Scientist: The target is an ACT domain-containing protein from Dyadobacter, possibly just one domain of it: MNTHQLNIIYPHQVNLYKITSTVESVNGARIKYLNFRLTGKDFVGTLVVETSDKSGLKAIIKRMRATKVLASVINIRC

The starting nanobody, numbered sequentially like the target rather than by an antibody scheme, is: EVQLVESGGGLVQPGRSLTLSCAASGFTVSSYNMGWYRQAPGKQRELVAAILREYPYYADSVKGRFTISRDNAKNSIYLQMNSLRPEDTALYYCAKDEYGIDTFTLDEDWDYWGQGTQVTVSS

Co-folded model of the target and the binder:
Amino acid sequence: MNTHQLNIIYPHQVNLYKITSTVESVNGARIKYLNFRLTGKDFVGTLVVETSDKSGLKAIIKRMRATKVLASVINIRC
Amino acid sequence: EVQLVESGGGLVQPGRSLTLSCAASGFTVSSYNMGWYRQAPGKQRELVAAILREYPYYADSVKGRFTISRDNAKNSIYLQMNSLRPEDTALYYCAKDEYGIDTFTLDEDWDYWGQGTQVTVSS
């Protein structure tokens, strides 16, 4: 199991369900922690995901890019 | 044509300050997420600070001591480094994300275009 901490920014109009469903759509992935706060027009905060291997993070990122629901994200290695 | 030129490094004593500069050409810094990475000998490259859209981010090891900023008129970003420690000794690189300000990025998606600027903190 691999754990990834992501700092992400998404527009306040985007439903949180879109974020969480994208993560959980990847086989073997699940959300361990999230904390987002409204800052101006965006929700800003931390999302921690667990994946069965390193390729799981890449799959999550690919799907997030395809949906275009995030404004920005950066992966922080634990 | 894209270039990032880092400057401002040097040899300093612990507790002192330095300001790193990164001059950009071939693109507009306000159109991309921008950041500073560092790499010490024998260690992996690590993110030090980033401006993600308008939001600053700092690695825990530098939070409270380092400040990232952007000057759009000079098409440049800066890293103000206060209270320097021997552990901050590294080659510092300016970086630009691959995809632009309103898109998703990972730390391996960042472009490095310069040689970096050496910061050495020693007694």

Colleague: All the structures and binding outcomes we discuss are computed, not measured.

Scientist: The first mutant has T103L and L106E in the binder's CDR3. Is it a poorer binder than the starting design, our reference?

Colleague: The reference has no reliable placement on the target, so what T103 and L106 touch is unknown. Yes, the mutant is predicted to bind more poorly. It cannot be placed either, and the added leucine and added charge can't be judged separately.

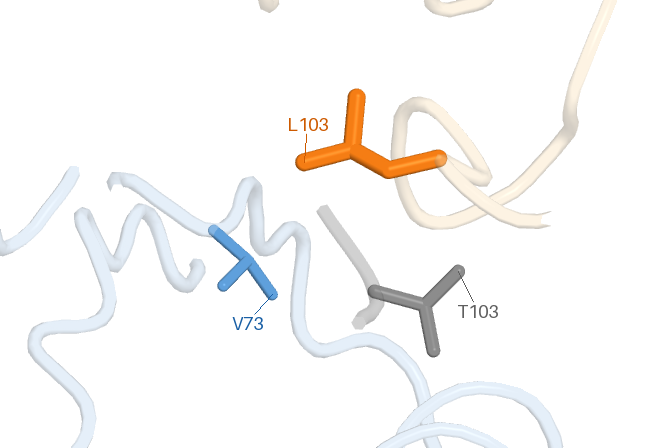
T103L near target V73, with the old binder laid onto the new pose, the old side chain gray, the new one orange and the target's residues blue. The close-ups each come from a single predicted structure, whose polar contacts are dashed; some don't hold up in repeat predictions, and the text doesn't count them.

Scientist: Which direction does binding move with I101F and F104I, both in CDR3?

Colleague: Neither original residue has known contacts. Predicted binding stays about flat, so the reference stands. The pose remains uncertain, though both positions stay hydrophobic, which may be why the exchange is tolerated.

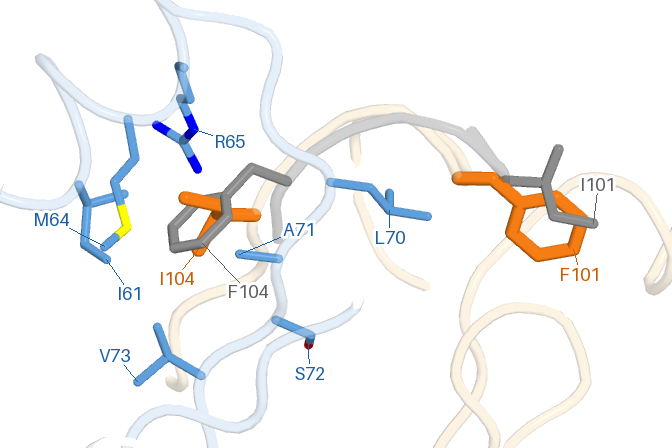
F104I and I101F, with target I61, M64, R65 and L70 through V73.

Scientist: Is N33L in CDR1, together with L106V in CDR3, likely to hurt the interaction?

Colleague: I can't assign partners to N33 or L106. Yes, the pair is predicted to hurt it. One substitution removes a polar amide and the other shortens a hydrophobic side chain, but without a dependable pose the cause stays open.

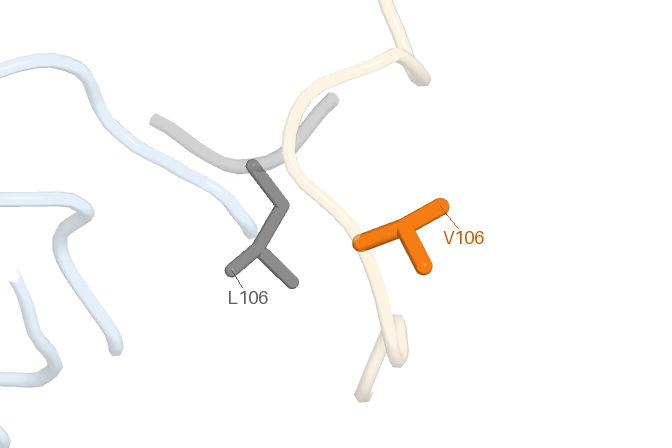
L106V, with the old binder laid onto the new pose and no target residue close enough to draw.

Scientist: What do L52N in CDR2 and D107G in CDR3 do to affinity?

Colleague: The contacts of L52 and D107 are unresolved in the reference. The substitutions lower the predicted affinity, and the mutant finds no clear position. Losing hydrophobic surface, losing a charge or loosening the loop with glycine could each contribute.

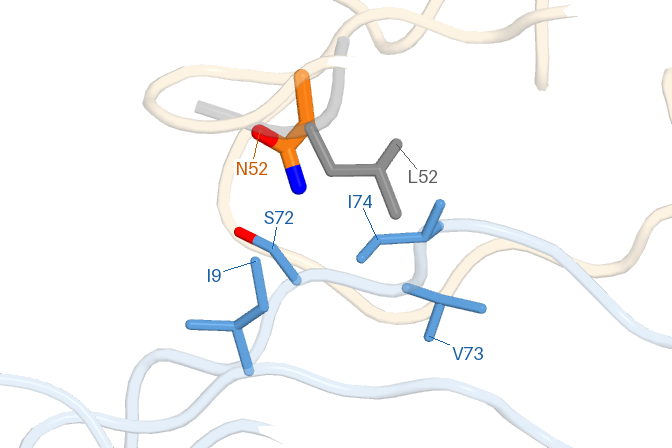
L52N, with target I9, S72, V73 and I74.

Scientist: Does D109S, alone in CDR3, undermine whatever binding the reference has?

Colleague: D109 has no established partner here. Yes, the substitution undermines the modelled binding. Serine has no trustworthy contacts either, but as this is a lone change, I infer that aspartate's charge or shape is useful.

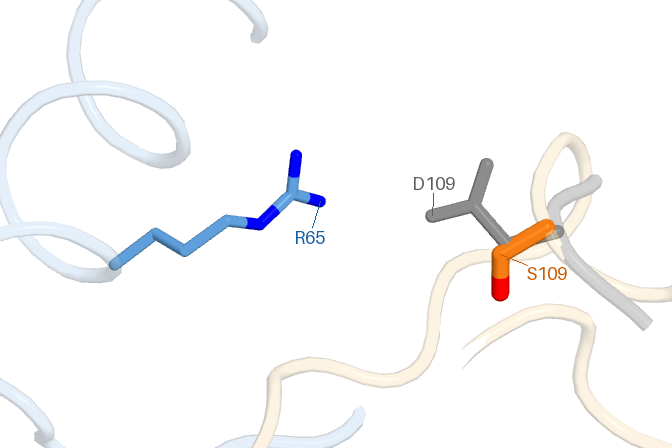
D109S, with target R65.

Scientist: Is the CDR3 mutant F104V a poorer binder than the reference?

Colleague: Where F104 rests is uncertain. No, the mutant is predicted to be a roughly equivalent binder, and it isn't carried forward. It does have a credible pose, with V104 against target I61, M64 and V73 and a backbone hydrogen bond to target R65. That hydrophobic patch, formed by a helix and a strand, may accept nonpolar side chains of several sizes, which also fits the earlier mutant carrying isoleucine.

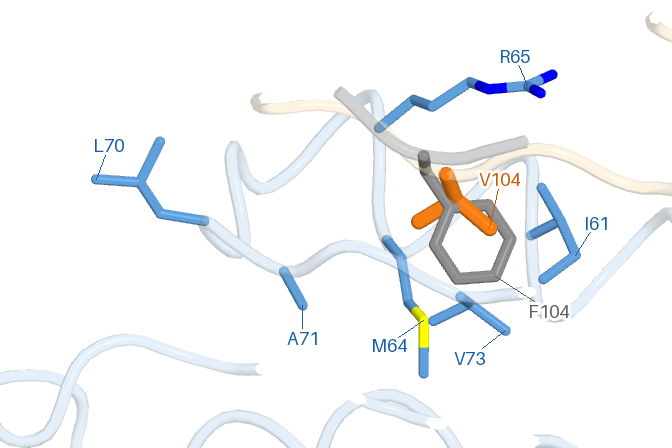
F104V, with target I61, M64, R65, L70, A71 and V73.

Scientist: Is R53W in CDR2 likely to hurt the interaction?

Colleague: I can't tell what R53 touches in the reference. Yes, the prediction is that it hurts. Tryptophan trades a flexible positive side chain for a bulky ring, but there is no settled pose to show which difference matters.

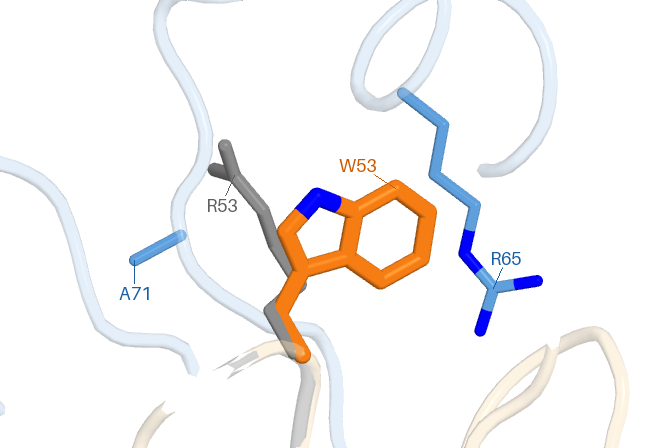
R53W near target R65 and A71, with the old binder laid onto the new pose.

Scientist: What does R53G do to affinity when paired with T103S in CDR3?

Colleague: Both original residues lack defined contacts. Computed affinity falls, and the placement is still ambiguous. Arginine may be missed, as with R53W, although T103S could share the blame.

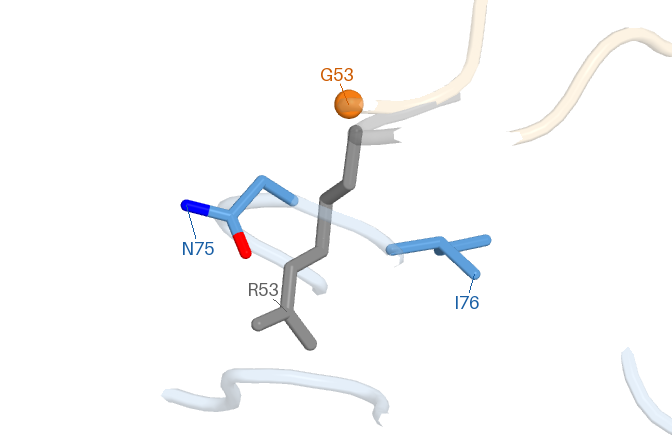
R53G near target N75 and I76, with the old binder laid onto the new pose.

Scientist: Do R53Q and Y55L, both in CDR2, undermine the reference's binding?

Colleague: Y55's partners are as uncertain as R53's. Yes, the pair undermines predicted binding, and no clear pose emerges. Tryptophan, glycine and glutamine at binder position 53 all appear in poorer mutants, suggesting a role for arginine, though only tryptophan comes alone.

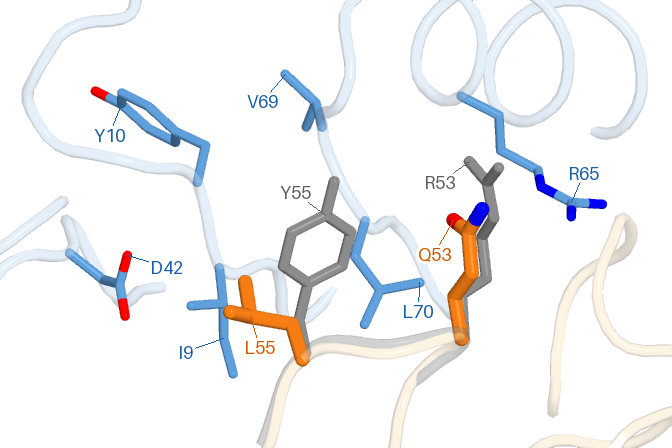
Y55L and R53Q near target I9, Y10, D42, R65, V69 and L70, with the old binder laid onto the new pose.

Scientist: Is the mutant with N33S in CDR1 and Y57L in CDR2 a poorer binder?

Colleague: Neither N33 nor Y57 can be located against the target. Yes, it is expected to be poorer. Both side chains shrink, but no reliable contacts explain the loss.

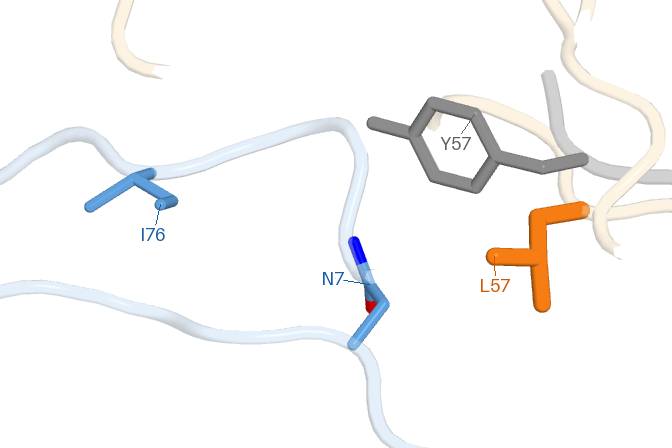
Y57L, with target N7 and I76.

Scientist: Which direction does binding move with D102A in CDR3?

Colleague: D102's contacts are unknown. Predicted binding moves downward, again without a convincing pose. The carboxylate might support the loop's shape or meet a polar partner, but that is conjecture.

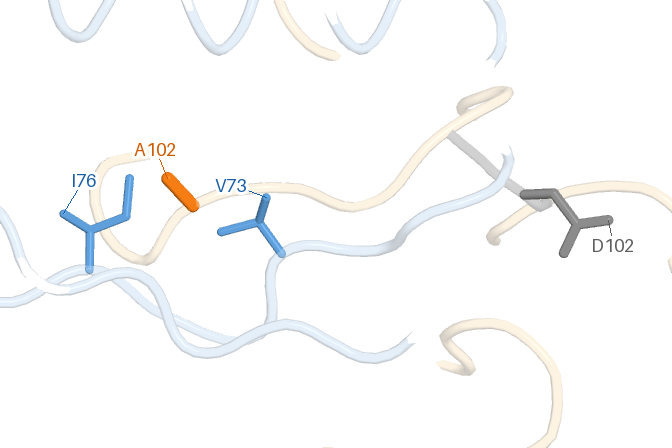
D102A near target V73 and I76, with the old binder laid onto the new pose.

Scientist: Are Y55H in CDR2 and T105F in CDR3 likely to hurt the interaction?

Colleague: Y55 and T105 have no assignable partners. No, the pair is predicted to help, and this mutant becomes the reference. H55 sits against target I9, T39, D42 and V44 and hydrogen bonds to D42. F105 rests on target S72 and forms backbone-to-backbone hydrogen bonds with A71 and V73.

Histidine plausibly suits a site that mixes hydrophobic residues with an acid, offering both a ring and a hydrogen bond donor. Phenylalanine may help CDR3 lie along the target strand. Since they arrive together, neither gets sole credit.

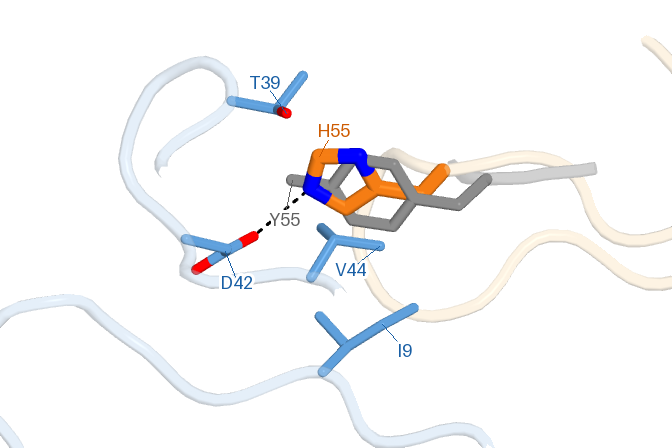
Y55H, with target I9, T39, D42 and V44.

Scientist: What do F105T and D107N, both in CDR3, do to affinity?

Colleague: F105 has the strand contacts just described. D107 pairs its backbone with target V73, lies against I74 and hydrogen bonds to the backbone of N75. The substitutions lower the modelled affinity.

T105 only grazes target R65 and V73 through N75, while N107 keeps just the N75 bond. Binder R53, F104 and L106 lose their packing against target P11, R65 and V73, respectively. Binder Y99, D102 and T103 gain contacts, with T103 now pairing with target A71. The loop seems to shift into a less favorable alignment, which either substitution could cause.

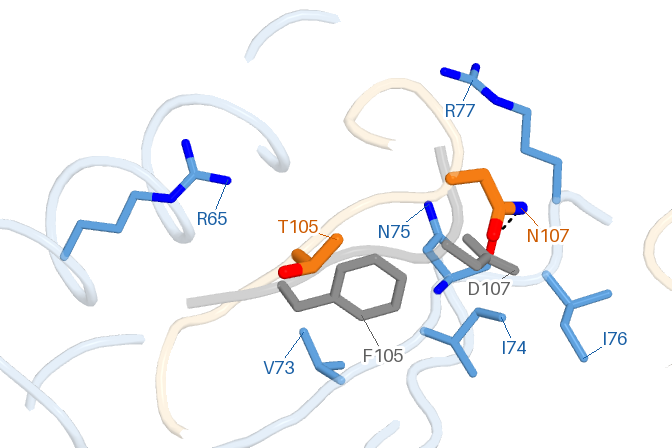
D107N and F105T near target R65 and V73 through R77, with the old binder laid onto the new pose.

Scientist: Do Y57L in CDR2 and L106S in CDR3 undermine what the reference does well?

Colleague: Y57 touches target I74, and L106 touches target I61 and V73. No, they build on it in the predictions, and both pass into the new reference. L57 meets target N7, while S106 stays against target I61 and adds a hydrogen bond to R65. Binder R53 loses its contact with target P11, and D107 its backbone pairing with target V73.

A small hydroxyl group may suit the place where the hydrophobic patch meets that arginine. Still, neither substitution is isolated, and Y57L also appears in a poorer mutant alongside N33S.

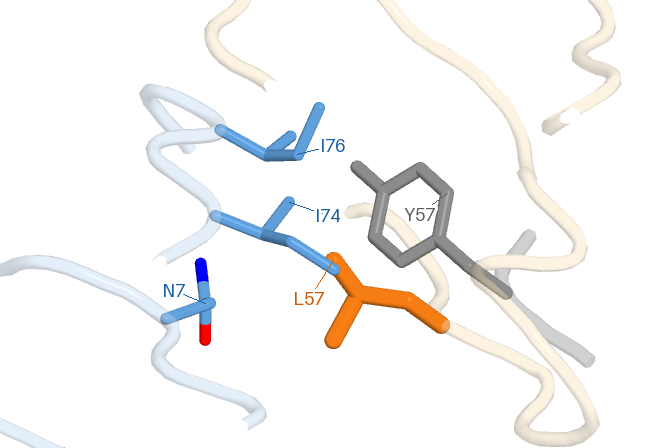
Y57L, with target N7, I74 and I76.

Scientist: Is the mutant with L52K in CDR2 and F104R in CDR3 a poorer binder than this reference?

Colleague: L52 lies against target I9 and I74, and F104 against target I61, M64, R65 and V73. Yes, it is predicted to be far poorer, and it no longer has a reliable pose. Both substitutions bring positive charge to largely hydrophobic surfaces, where shedding water is costly, and target R65 may also repel R104. Either could be responsible.

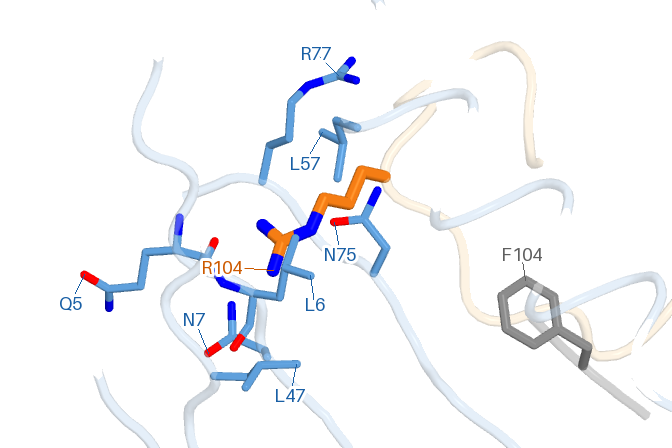
F104R near the target's Q5, L6, N7, L47, L57, N75 and R77, with the mutant laid onto the earlier design's pose.

Scientist: Which direction does binding move with F105G and S106T in CDR3?

Colleague: In this reference F105 only brushes target V73 and I74, while S106 contacts target I61 and hydrogen bonds to R65. Computed binding moves sharply downward. Neither new residue keeps a consistent contact, although binder L52 gains one with target S72. Glycine may make the loop too flexible, or threonine's extra methyl group may crowd the serine's site.

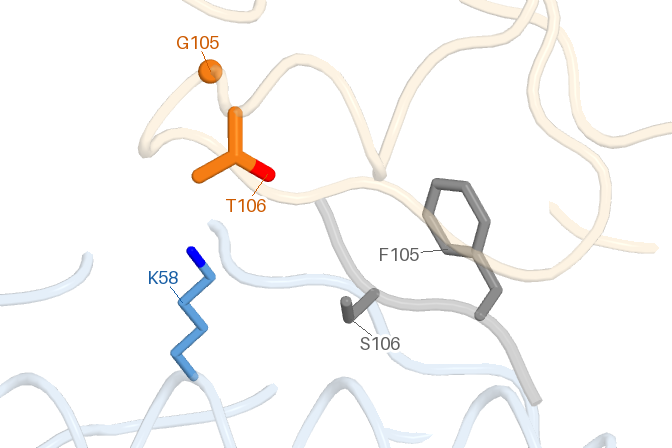
F105G and S106T near target K58, with the old binder laid onto the new pose.

Scientist: Is H55R in CDR2 likely to hurt the interaction?

Colleague: H55 nestles among target I9, T39, D42 and V44, with its hydrogen bond to D42. Yes, the substitution is predicted to hurt badly, and the binder can't be placed with any certainty. Arginine might look like a natural partner for that aspartate, but it is probably too long, or too strongly charged for the neighboring hydrophobic residues.

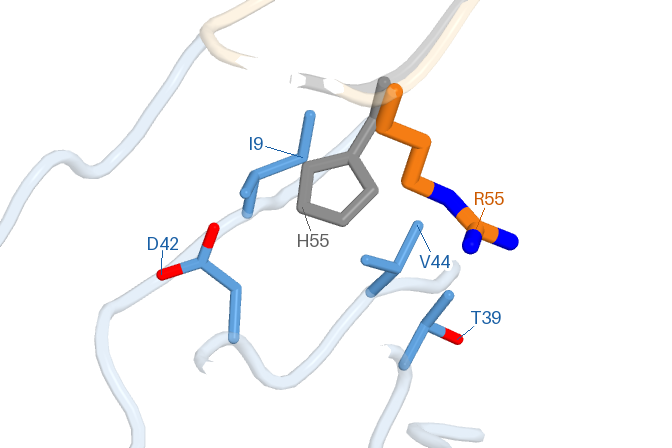
H55R near target I9, T39, D42 and V44, with the mutant laid onto the earlier design's pose.

Scientist: What does L52I in CDR2 do to affinity?

Colleague: L52 contacts target I9 and I74. The substitution greatly raises predicted affinity and is kept. I52 touches the same two residues, while new packing appears between binder L57 and target I9, binder D60 and target C78, and binder F104 and target V69. Isoleucine branches closer to the backbone than leucine does, and I infer that this shape lets the whole binder seat more snugly.

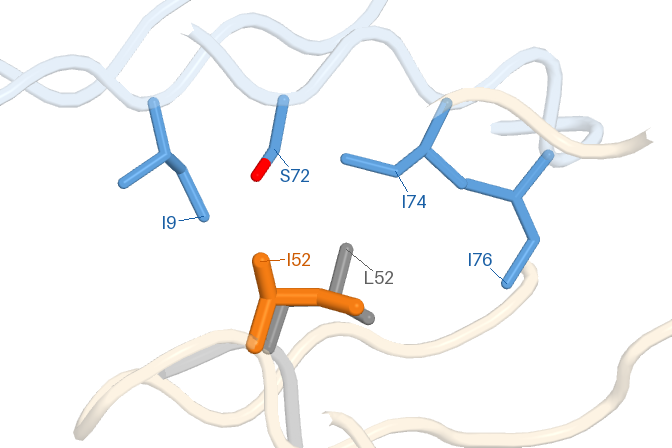
L52I, with target I9, S72, I74 and I76.

Scientist: Which design comes out best overall?

Colleague: The one carrying L52I, Y55H, Y57L, T105F and L106S. It has a confidently modelled interface and is predicted to bind far better than the start. Its sequence is: EVQLVESGGGLVQPGRSLTLSCAASGFTVSSYNMGWYRQAPGKQRELVAAIIREHPLYADSVKGRFTISRDNAKNSIYLQMNSLRPEDTALYYCAKDEYGIDTFFSDEDWDYWGQGTQVTVSS

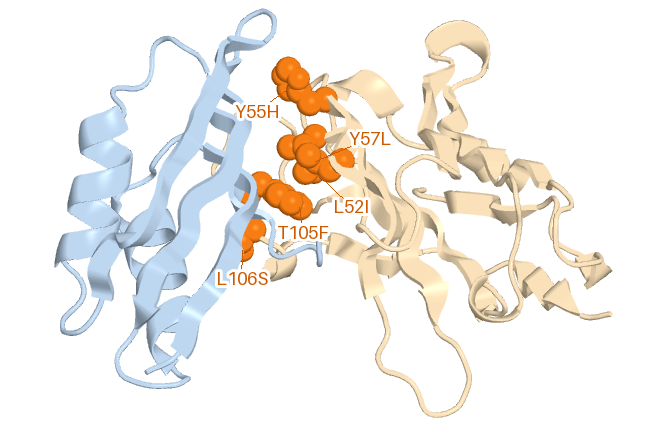
The whole final complex, with the target pale blue, the binder pale orange and the side chains that differ from the start as orange spheres.

Scientist: So what does this target want from a binder?

Colleague: In CDR2, the predictions favor aliphatic side chains over target I9 and I74, supplied by I52 and L57, with the clearest evidence for isoleucine at 52. They also favor a compact hydrogen-bonding ring, H55, beside target D42, which forms a salt bridge with binder R53. Framework residues L47 and D60 extend the contact to target I76 and C78.

In CDR3, they favor a hydrophobic residue at 104 against target I61, M64, V69 and V73. Phenylalanine fills that role, though valine does about as well in the starting design. F105 lies on target S72 and I74 while its backbone pairs with A71 and V73, and D107 bonds to the backbone of target N75. Target R65 is met by small polar and acidic partners: a hydrogen bond from S106 and salt bridges from E108 and D109, which may explain the cost of D109S.

The predictions argue against arginine at binder position 55, tryptophan at 53, and removing the acids at 102 or 109. Less certainly, because the evidence comes from paired substitutions, they disfavor positive charge at 52 and 104, and glycine or threonine in place of F105.